# Designing a minibinder against a clostridial PRC-barrel protein

The target was a PRC-barrel domain-containing protein from Clostridia, possibly represented here by a single domain. Its binding site combined strands, a short helical stretch and neighbouring loops, with aliphatic side chains lying among charged ones.

Target sequence: MIKASDLRDKEVIDINTGEKLGNIIDIDVNLEEGKIEGIILPKETGFFRFFSKEAEIYLPWAAIKKIGSDVILVDFRSANGSV

The starting minibinder, 94 residues long: SFYLALFELYNDLIKGVEDKPKKLAKLAQKQVKILIVLIDQEDPEAKKLFKELLEKYSSQPEVAEAILEKLSESDNPVVKELKKYFEKLVKENN

Here is the predicted structure of the unmutated complex.
């Protein structure tokens, strides 16, 4: 069950680096099956300041490890296949 | 309900982009898709929520155009009635 309280205000943090990835800006939803597939984050802030062609960051739902009061903890590198 | 909770989640996400018409239009289209599912399921609050969303965006042409595109994809008679209602609101408010 999804709880809608202030999800936009929670900051997403990578558990591997402690890096702030930003706030959720959209959800990838499978309306036919009635489930959330993933979350969408803004482009990387530091890289975007200089020049960026990167699309928004997509994380599969399984990458979310904990949803806290003020933060959402994700495993960014493991879920995206990056080593 | 999952879809009602998802609709409210998008209400929250929208607060961060209300001054960004292109991003607002994309999120509003997702809310319309959710409401169409609720109409198809004959949810008792769906029509009320739909009308509230349509009234909210009737005076914002870029968002209204995006909403009309999504409404046009449904063959559901109730959605067709809501589309006609929205077209009238958009004309009246612009």
């Amino acid at each position: 069950m999804i709880k809608a309280s202030d999800l936009r205000d929670k900051e997403v943090i990578d558990i591997n680096t402690g890096e702030k990835l930003g706030n959720i800006i959209d959800i990838d939803v499978n309306l036919e099956e009635g489930k959330i597939e993933g979350i969408i984050l803004p482009k990387e802030t530091g890289f975007f300041r200089f020049f960026s062609k990167e699309a928004e960051i997509y994380l599969p739902w399984a990458a979310i490890k904990k949803i806290g009061s003020d933060v959402i903890l994700v495993d960014f590198r493991s879920a995206n296949g990056s080593v | 309900s999952f879809y009602l909770a998802l609709f409210e989640l998008y209400n929250d996400l929208i607060k961060g982009v209300e001054d960004k018409p292109k991003k607002l239009a994309k999120l509003a289209q997702k809310q319309v898709k959710i409401l169409i599912v609720l109409i198809d399921q004959e949810d008792p609050e769906a029509k009320k929520l739909f009308k509230e969303l349509l009234e909210k965006y009737s005076s914002q042409p870029e968002v209204a155009e995006a909403i009309l595109e999504k409404l046009s994809e449904s063959d559901n008679p109730v959605v067709k009635e809501l589309k006609k209602y929205f077209e009238k609101l958009v004309k009246e408010n612009n």

Initially, the binder's first helix lay against target L7, I27 and V29, while its second reached target D26 and L31. Each round mutated the best design so far, called the parent. All structures and outcomes described here were computed, and none was measured experimentally. Residues belong to the binder unless assigned to the target.

## Round 1: F2→M and Y10→L

F2→M with Y10→L left the predicted interaction about the same, and the parent was kept. F2 had rested against target V29 and G34 to I36, whereas methionine only grazed that region. Leucine replaced the tyrosine's hydrogen bonds to target D26 and I27 with packing against I27.

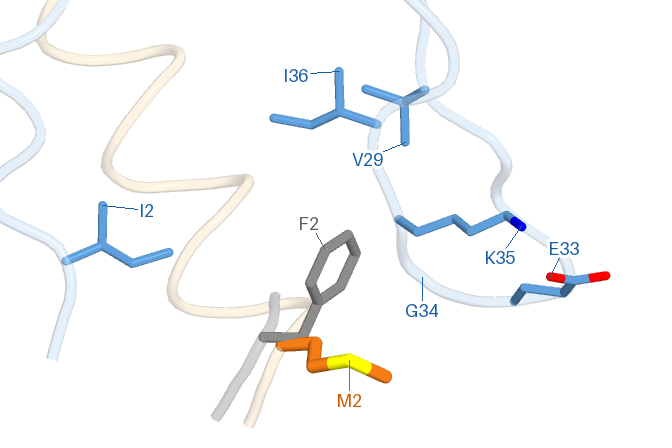
F2→M near target V29, G34 and I36, with the old side chain gray, the new one orange and target residues blue. These views use one predicted model apiece and draw its polar contacts as dashes; a bond that most other predictions lack is treated as absent in the text.

## Round 2: L6→A and Y10→F

According to the prediction, L6→A with Y10→F made the binder better at holding the target, and both were carried forward. Lacking the hydroxyl, F10 gave up its hydrogen bonds and lay against target I27 and V29, while A6 withdrew from target V29. The ring may have suited this nonpolar strand surface, although neither mutation was tested alone.

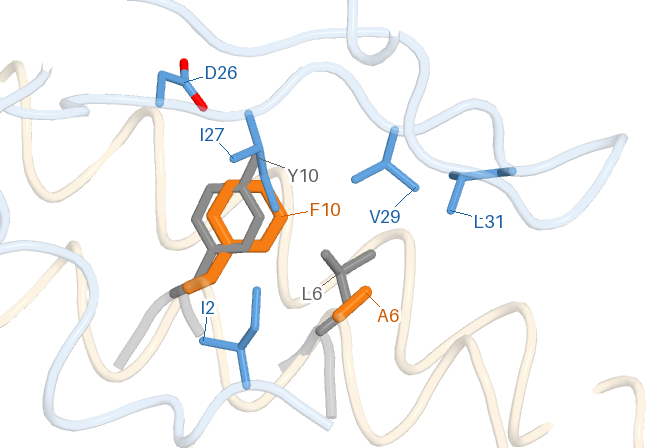
Y10→F and L6→A beside target D26, I27 and V29.

## Round 3: L27→Y and K30→R

In the model, L27→Y with K30→R rendered the binder far less sticky toward the target. Both original residues had touched target D26, with K30 supplying a salt bridge. No reliable bound arrangement emerged. Since arginine preserved the charge, crowding by the larger side chains was one possible cause.

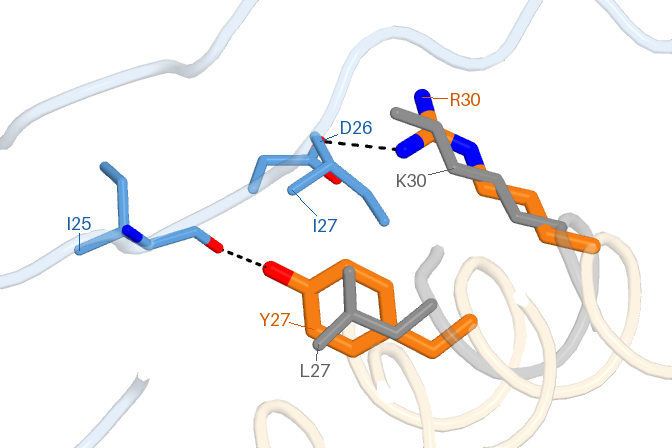
K30→R and L27→Y beside target I25, D26 and I27.

## Round 4: K15→D and G16→W

K15→D with G16→W left a much weaker predicted binder, which could not be placed with confidence. K15 had leaned against target R8, and G16 had just brushed it. Aspartate might in principle pair with that arginine, but there may have been no room for tryptophan next door.

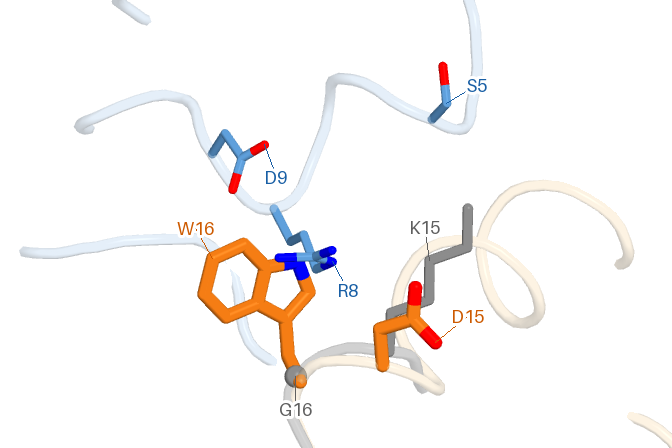
G16→W and K15→D, overlaid on the parent's pose, near target S5, R8 and D9.

## Round 5: F10→W and K15→I

F10→W with K15→I amounted to a large predicted setback. Tryptophan still covered target I27 and V29 and added a hydrogen bond to target D26. However, L13 lost target I24 and I27, and I15 scarcely reached target R8. The larger ring may have disturbed its neighbour's packing.

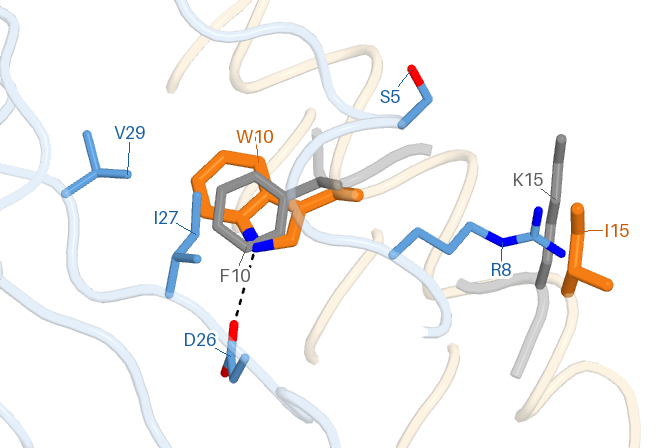
F10→W and K15→I with target R8, D26, I27 and V29.

## Round 6: D12→Q and L13→W

Carrying D12→Q and L13→W, the design was expected to bind far less readily. D12 had hydrogen-bonded to the backbone of target L7 and R8, while L13 had covered target R8 and I24 to I27. With both well-connected residues replaced, no dependable complex was obtained, and either change could have been responsible.

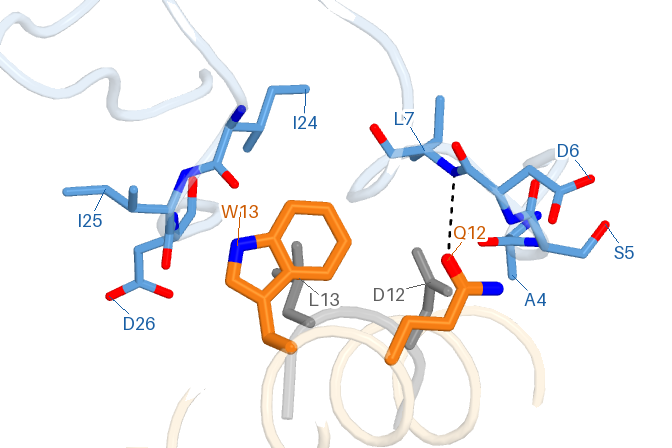
L13→W and D12→Q among target A4, L7, I24 and D26.

## Round 7: F2→R and L27→V

The main finding for F2→R with L27→V was a greatly weakened predicted interaction. The variant's placement was uncertain, so new contacts could not be assigned. Arginine may have been unwelcome near target K35, where F2 had packed, and valine, shorter and less suited to helices, may have lost leucine's reach to target D26.

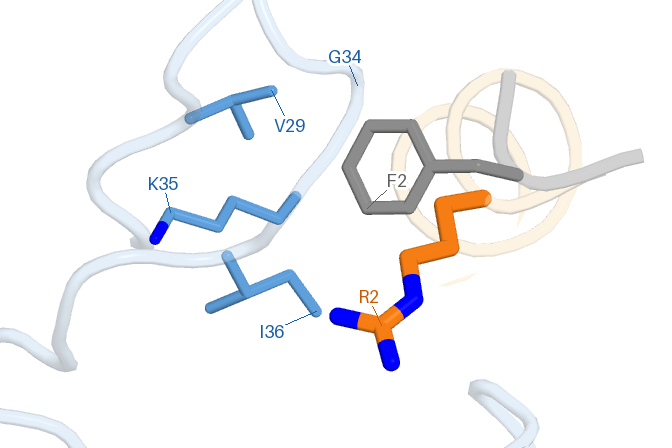
F2→R beside target V29, G34, K35 and I36.

## Round 8: K26→Y

K26→Y was predicted to make the binder worse at holding the target. Lysine had made no persistent contact, whereas tyrosine hydrogen-bonded to target D26, and L27 lost its packing against that same aspartate. The new bond apparently did not repay the lost packing or the removal of positive charge near an acidic surface.

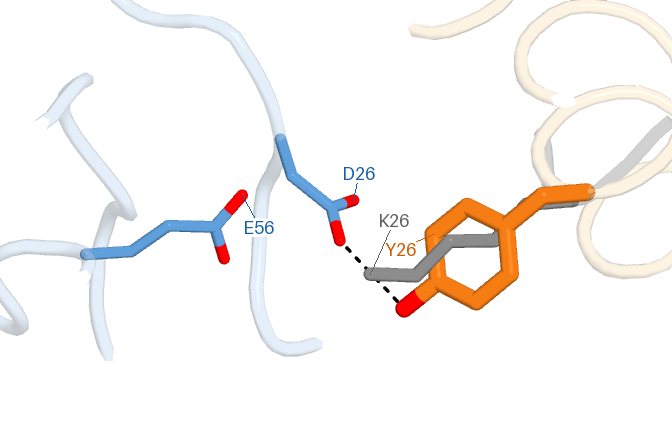
K26→Y near target D26 and E56.

## Round 9: Y3→M and L27→D

Y3→M with L27→D rendered the modelled binder much less adherent, with no trustworthy docking position. Y3 had lain against target L31 and G34 and hydrogen-bonded to the former's backbone. Methionine lacked both ring and hydroxyl, while D27 may have been repelled by target D26.

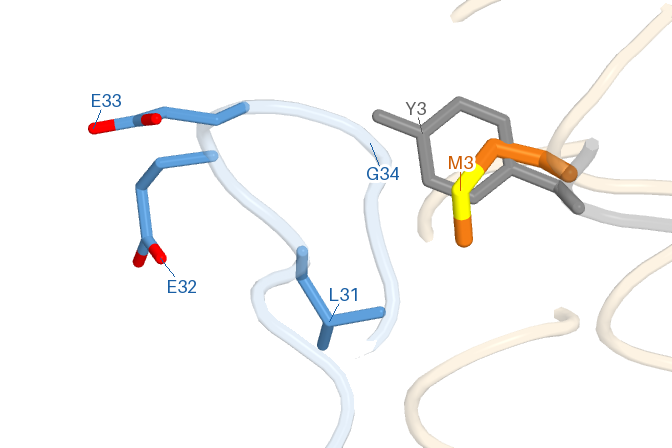
Y3→M, overlaid on the parent's pose, beside target L31 to G34.

## Round 10: F2→Y and L13→H

F2→Y with L13→H produced a far weaker binder in the prediction, and the binding geometry was unresolved. Histidine put a polar ring where leucine had met target I24, I25 and I27, plausibly a poor match. A cost from the added hydroxyl at position 2 could not be excluded.

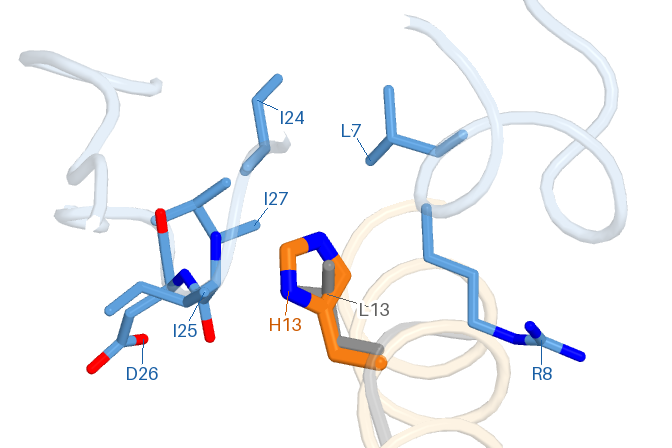
L13→H, overlaid on the parent's pose, near target R8 and I24 to I27.

## Round 11: F10→Y and K30→N

Taken together, F10→Y and K30→N were roughly neutral for predicted binding, so the parent stayed. Tyrosine regained hydrogen bonds to target D26 and the I27 backbone but lost target V29. Asparagine exchanged the salt bridge to target D26 for a hydrogen bond, and K26 paired with target E56. These gains and losses may have cancelled.

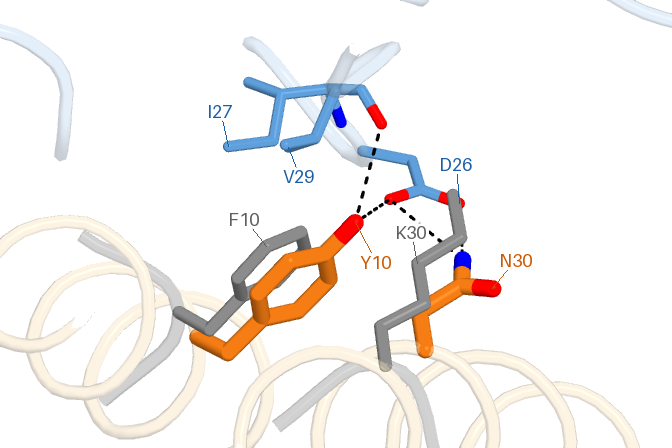
F10→Y and K30→N beside target D26, I27 and V29.

## Round 12: A5→N and F10→Q

With A5→N and F10→Q, the design was computed to bind much less readily. Like the alanine before it, N5 only skimmed the target's N-terminal region. Glutamine hydrogen-bonded to target D26 but abandoned target I27 and V29, suggesting that a polar contact was a poor substitute for nonpolar coverage.

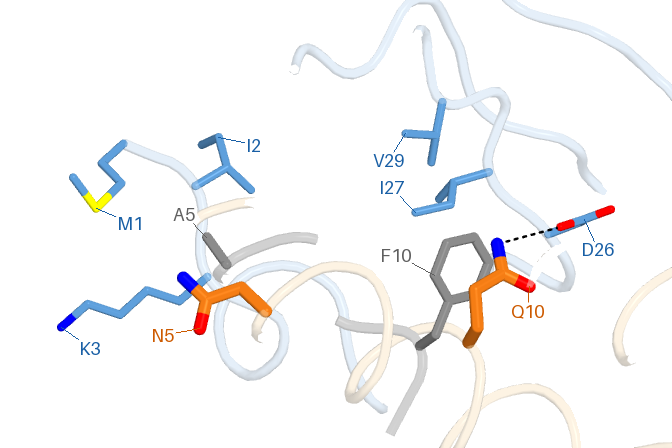
F10→Q and A5→N with target M1 to K3, D26, I27 and V29.

## Round 13: F2→E and K26→R

The notable effect of F2→E with K26→R was to strengthen the predicted interaction, and this variant became the parent. Where phenylalanine had only packed, E2 hydrogen-bonded to the backbone of target I36, made a main-chain bond with target G34 and touched target I2. A6 also settled against target V29 and I36. R26, like the lysine, had no stable contact at this stage, so the contacts pointed toward E2 without isolating it.

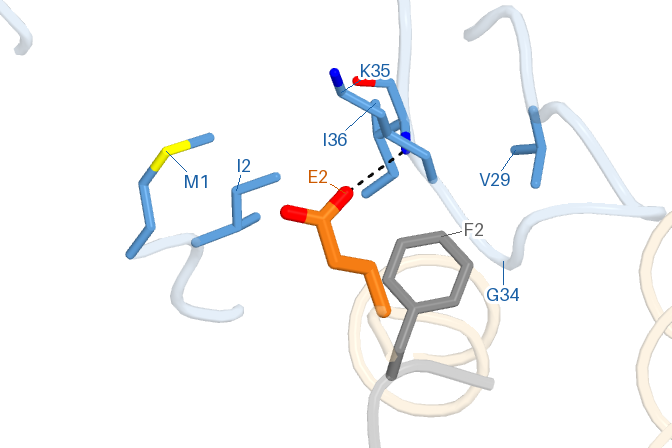
F2→E among target I2, G34, K35 and I36.

## Round 14: L13→F

By the model's estimate, L13→F made the binder better at holding the target, and it was retained. Phenylalanine kept target I24 to D26, left target R8 and reached target I27. Its broad, nonpolar ring probably fitted this isoleucine-rich stretch more fully. Elsewhere, E2 gained a hydrogen bond to the backbone of target I2, while D12 lost one to that of target R8.

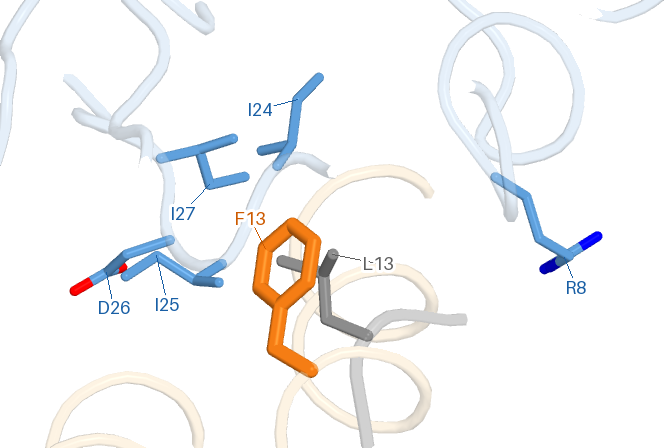
L13→F beside target R8 and I24 to I27.

## Round 15: E2→A and F13→L

E2→A with F13→L made the binder far less sticky in the computation. Alanine kept only a contact with target K35, losing the glutamate's hydrogen bonds, and leucine again fell short of target I27. The pair undid the preceding gain and probably removed an anchor as well.

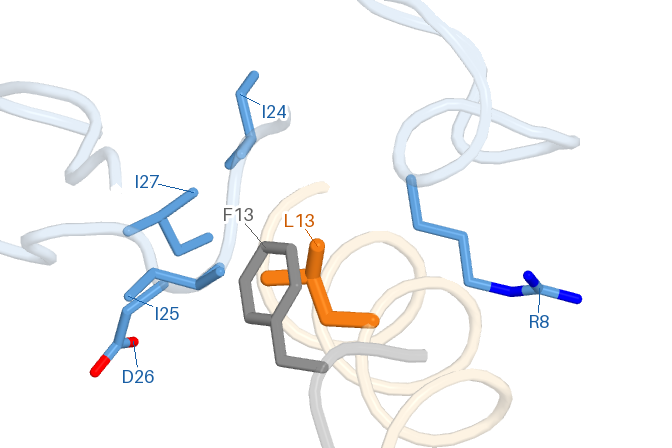
F13→L beside target R8 and I24 to I27.

## Round 16: E2→D and F10→K

E2→D with F10→K left the design a much weaker predicted binder. Aspartate preserved the glutamate's hydrogen bonds. Lysine formed a salt bridge with target D26 and a hydrogen bond to the target I27 backbone, but surrendered the ring's packing against target I27 and V29, which seemed the likelier cause.

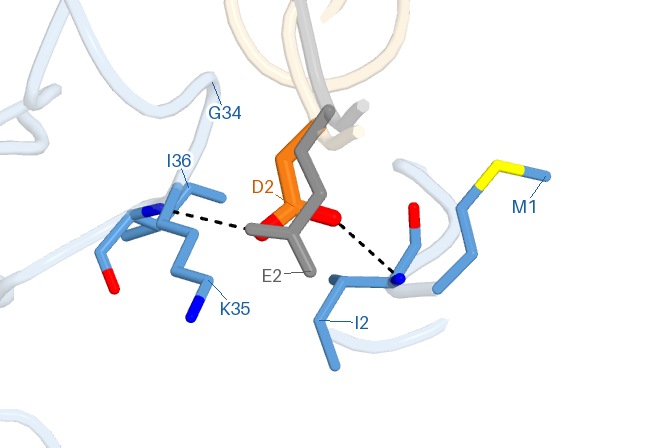
E2→D among target I2, G34, K35 and I36.

## Round 17: Y3→S and A5→K

The computed result for Y3→S with A5→K was a large setback. Serine still hydrogen-bonded to target L31 but lost the tyrosine's packing, and K5 lost alanine's contact with target K3. The binder shifted, taking E2 away from target I2 toward target E32 and E33, where like charges may have been unfavourable.

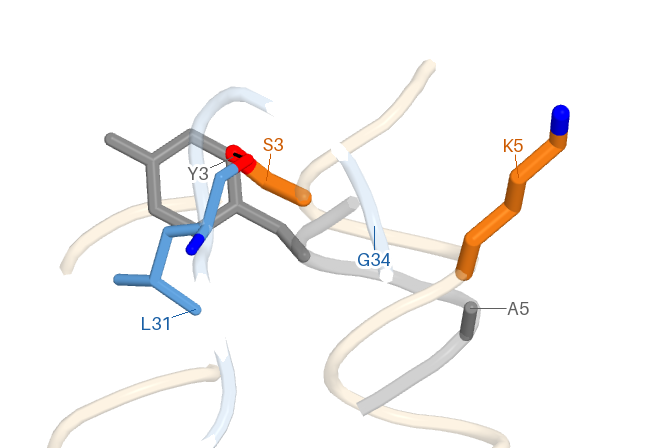
Y3→S and A5→K near target L31 and G34, with the parent overlaid on the new pose.

## Round 18: Y3→N and P44→K

Bearing Y3→N and P44→K, the design was predicted to bind far less readily, and no convincing complex formed. P44 had made no lasting target contact, so losing the Y3 ring from target L31 and G34 was the more direct explanation. Replacing a loop proline could also have affected the binder's fold.

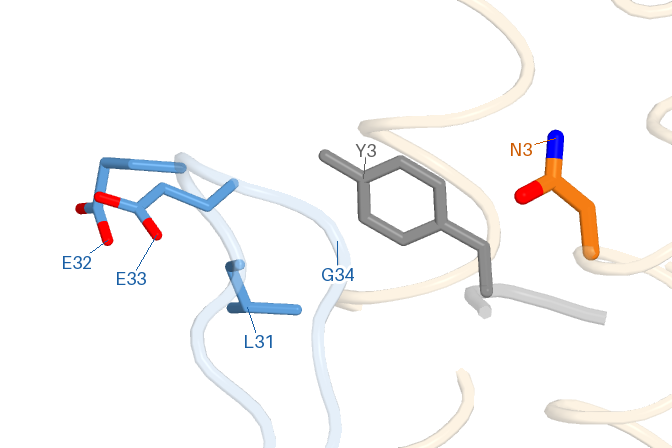
Y3→N, overlaid on the parent's pose, beside target L31 to G34.

## Round 19: L9→F

L9→F alone greatly weakened the predicted interaction. Leucine had fitted among target A4, L7 and I27; phenylalanine kept only the latter two, and E2 lost its hydrogen bond to target I2. These modest changes did not fully explain so large an effect, though the ring may have been too bulky.

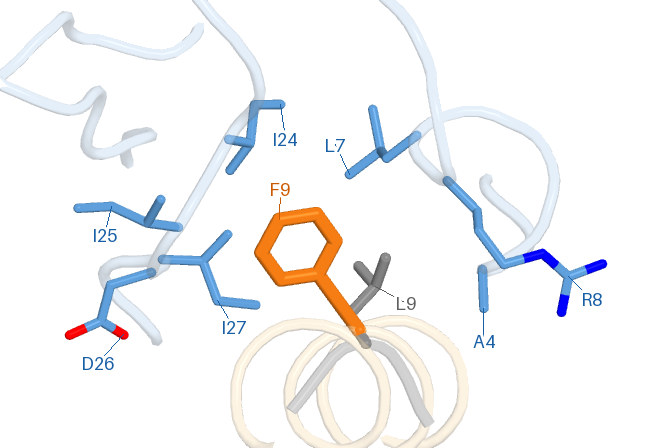
L9→F among target A4, L7 and I27.

## The final design and the target's preferences

The best design came from round 14 and was predicted to bind far better than the starting one. It carried F2→E, L6→A, Y10→F, L13→F and K26→R.

Final sequence: SEYLAAFELFNDFIKGVEDKPKKLARLAQKQVKILIVLIDQEDPEAKKLFKELLEKYSSQPEVAEAILEKLSESDNPVVKELKKYFEKLVKENN

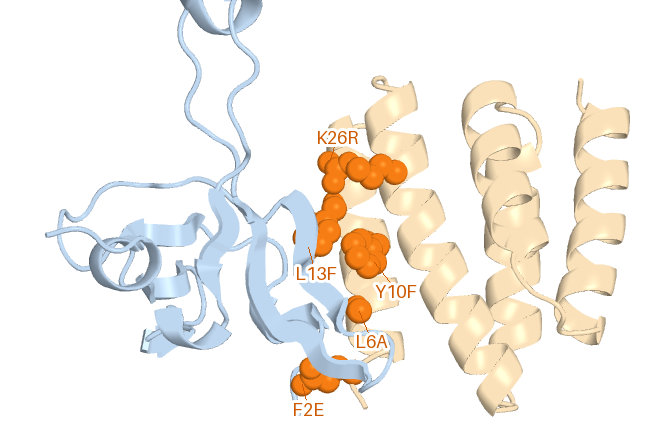
The final complex, with the target pale blue, the binder pale orange and side chains differing from the start as orange spheres.

The predictions favoured a nonpolar core of L9, F10 and F13 converging on target I27, with a small A6 alongside. Single mutations supported leucine over phenylalanine at position 9, and the reverse at 13. Position 10 accommodated phenylalanine, tyrosine or leucine in different backgrounds.

Around this core, they favoured glutamate at position 2 for hydrogen bonding to the target backbone, tyrosine at 3 against target L31 and G34, and aspartate at 12 opposite target R8. In the final model, R26 formed salt bridges with target D26 and E56, and K30 with target D26, although asparagine at 30 was tolerated alongside Y10.

The predictions disfavoured tyrosine at 26 and, on the less certain evidence of paired mutations, tryptophan, glutamine or lysine at 10, tryptophan or histidine at 13, and replacement of Y3, L27 or the K15 and G16 pair. Overall, they favoured preserving well-fitted nonpolar packing over trading it for another polar contact with target D26.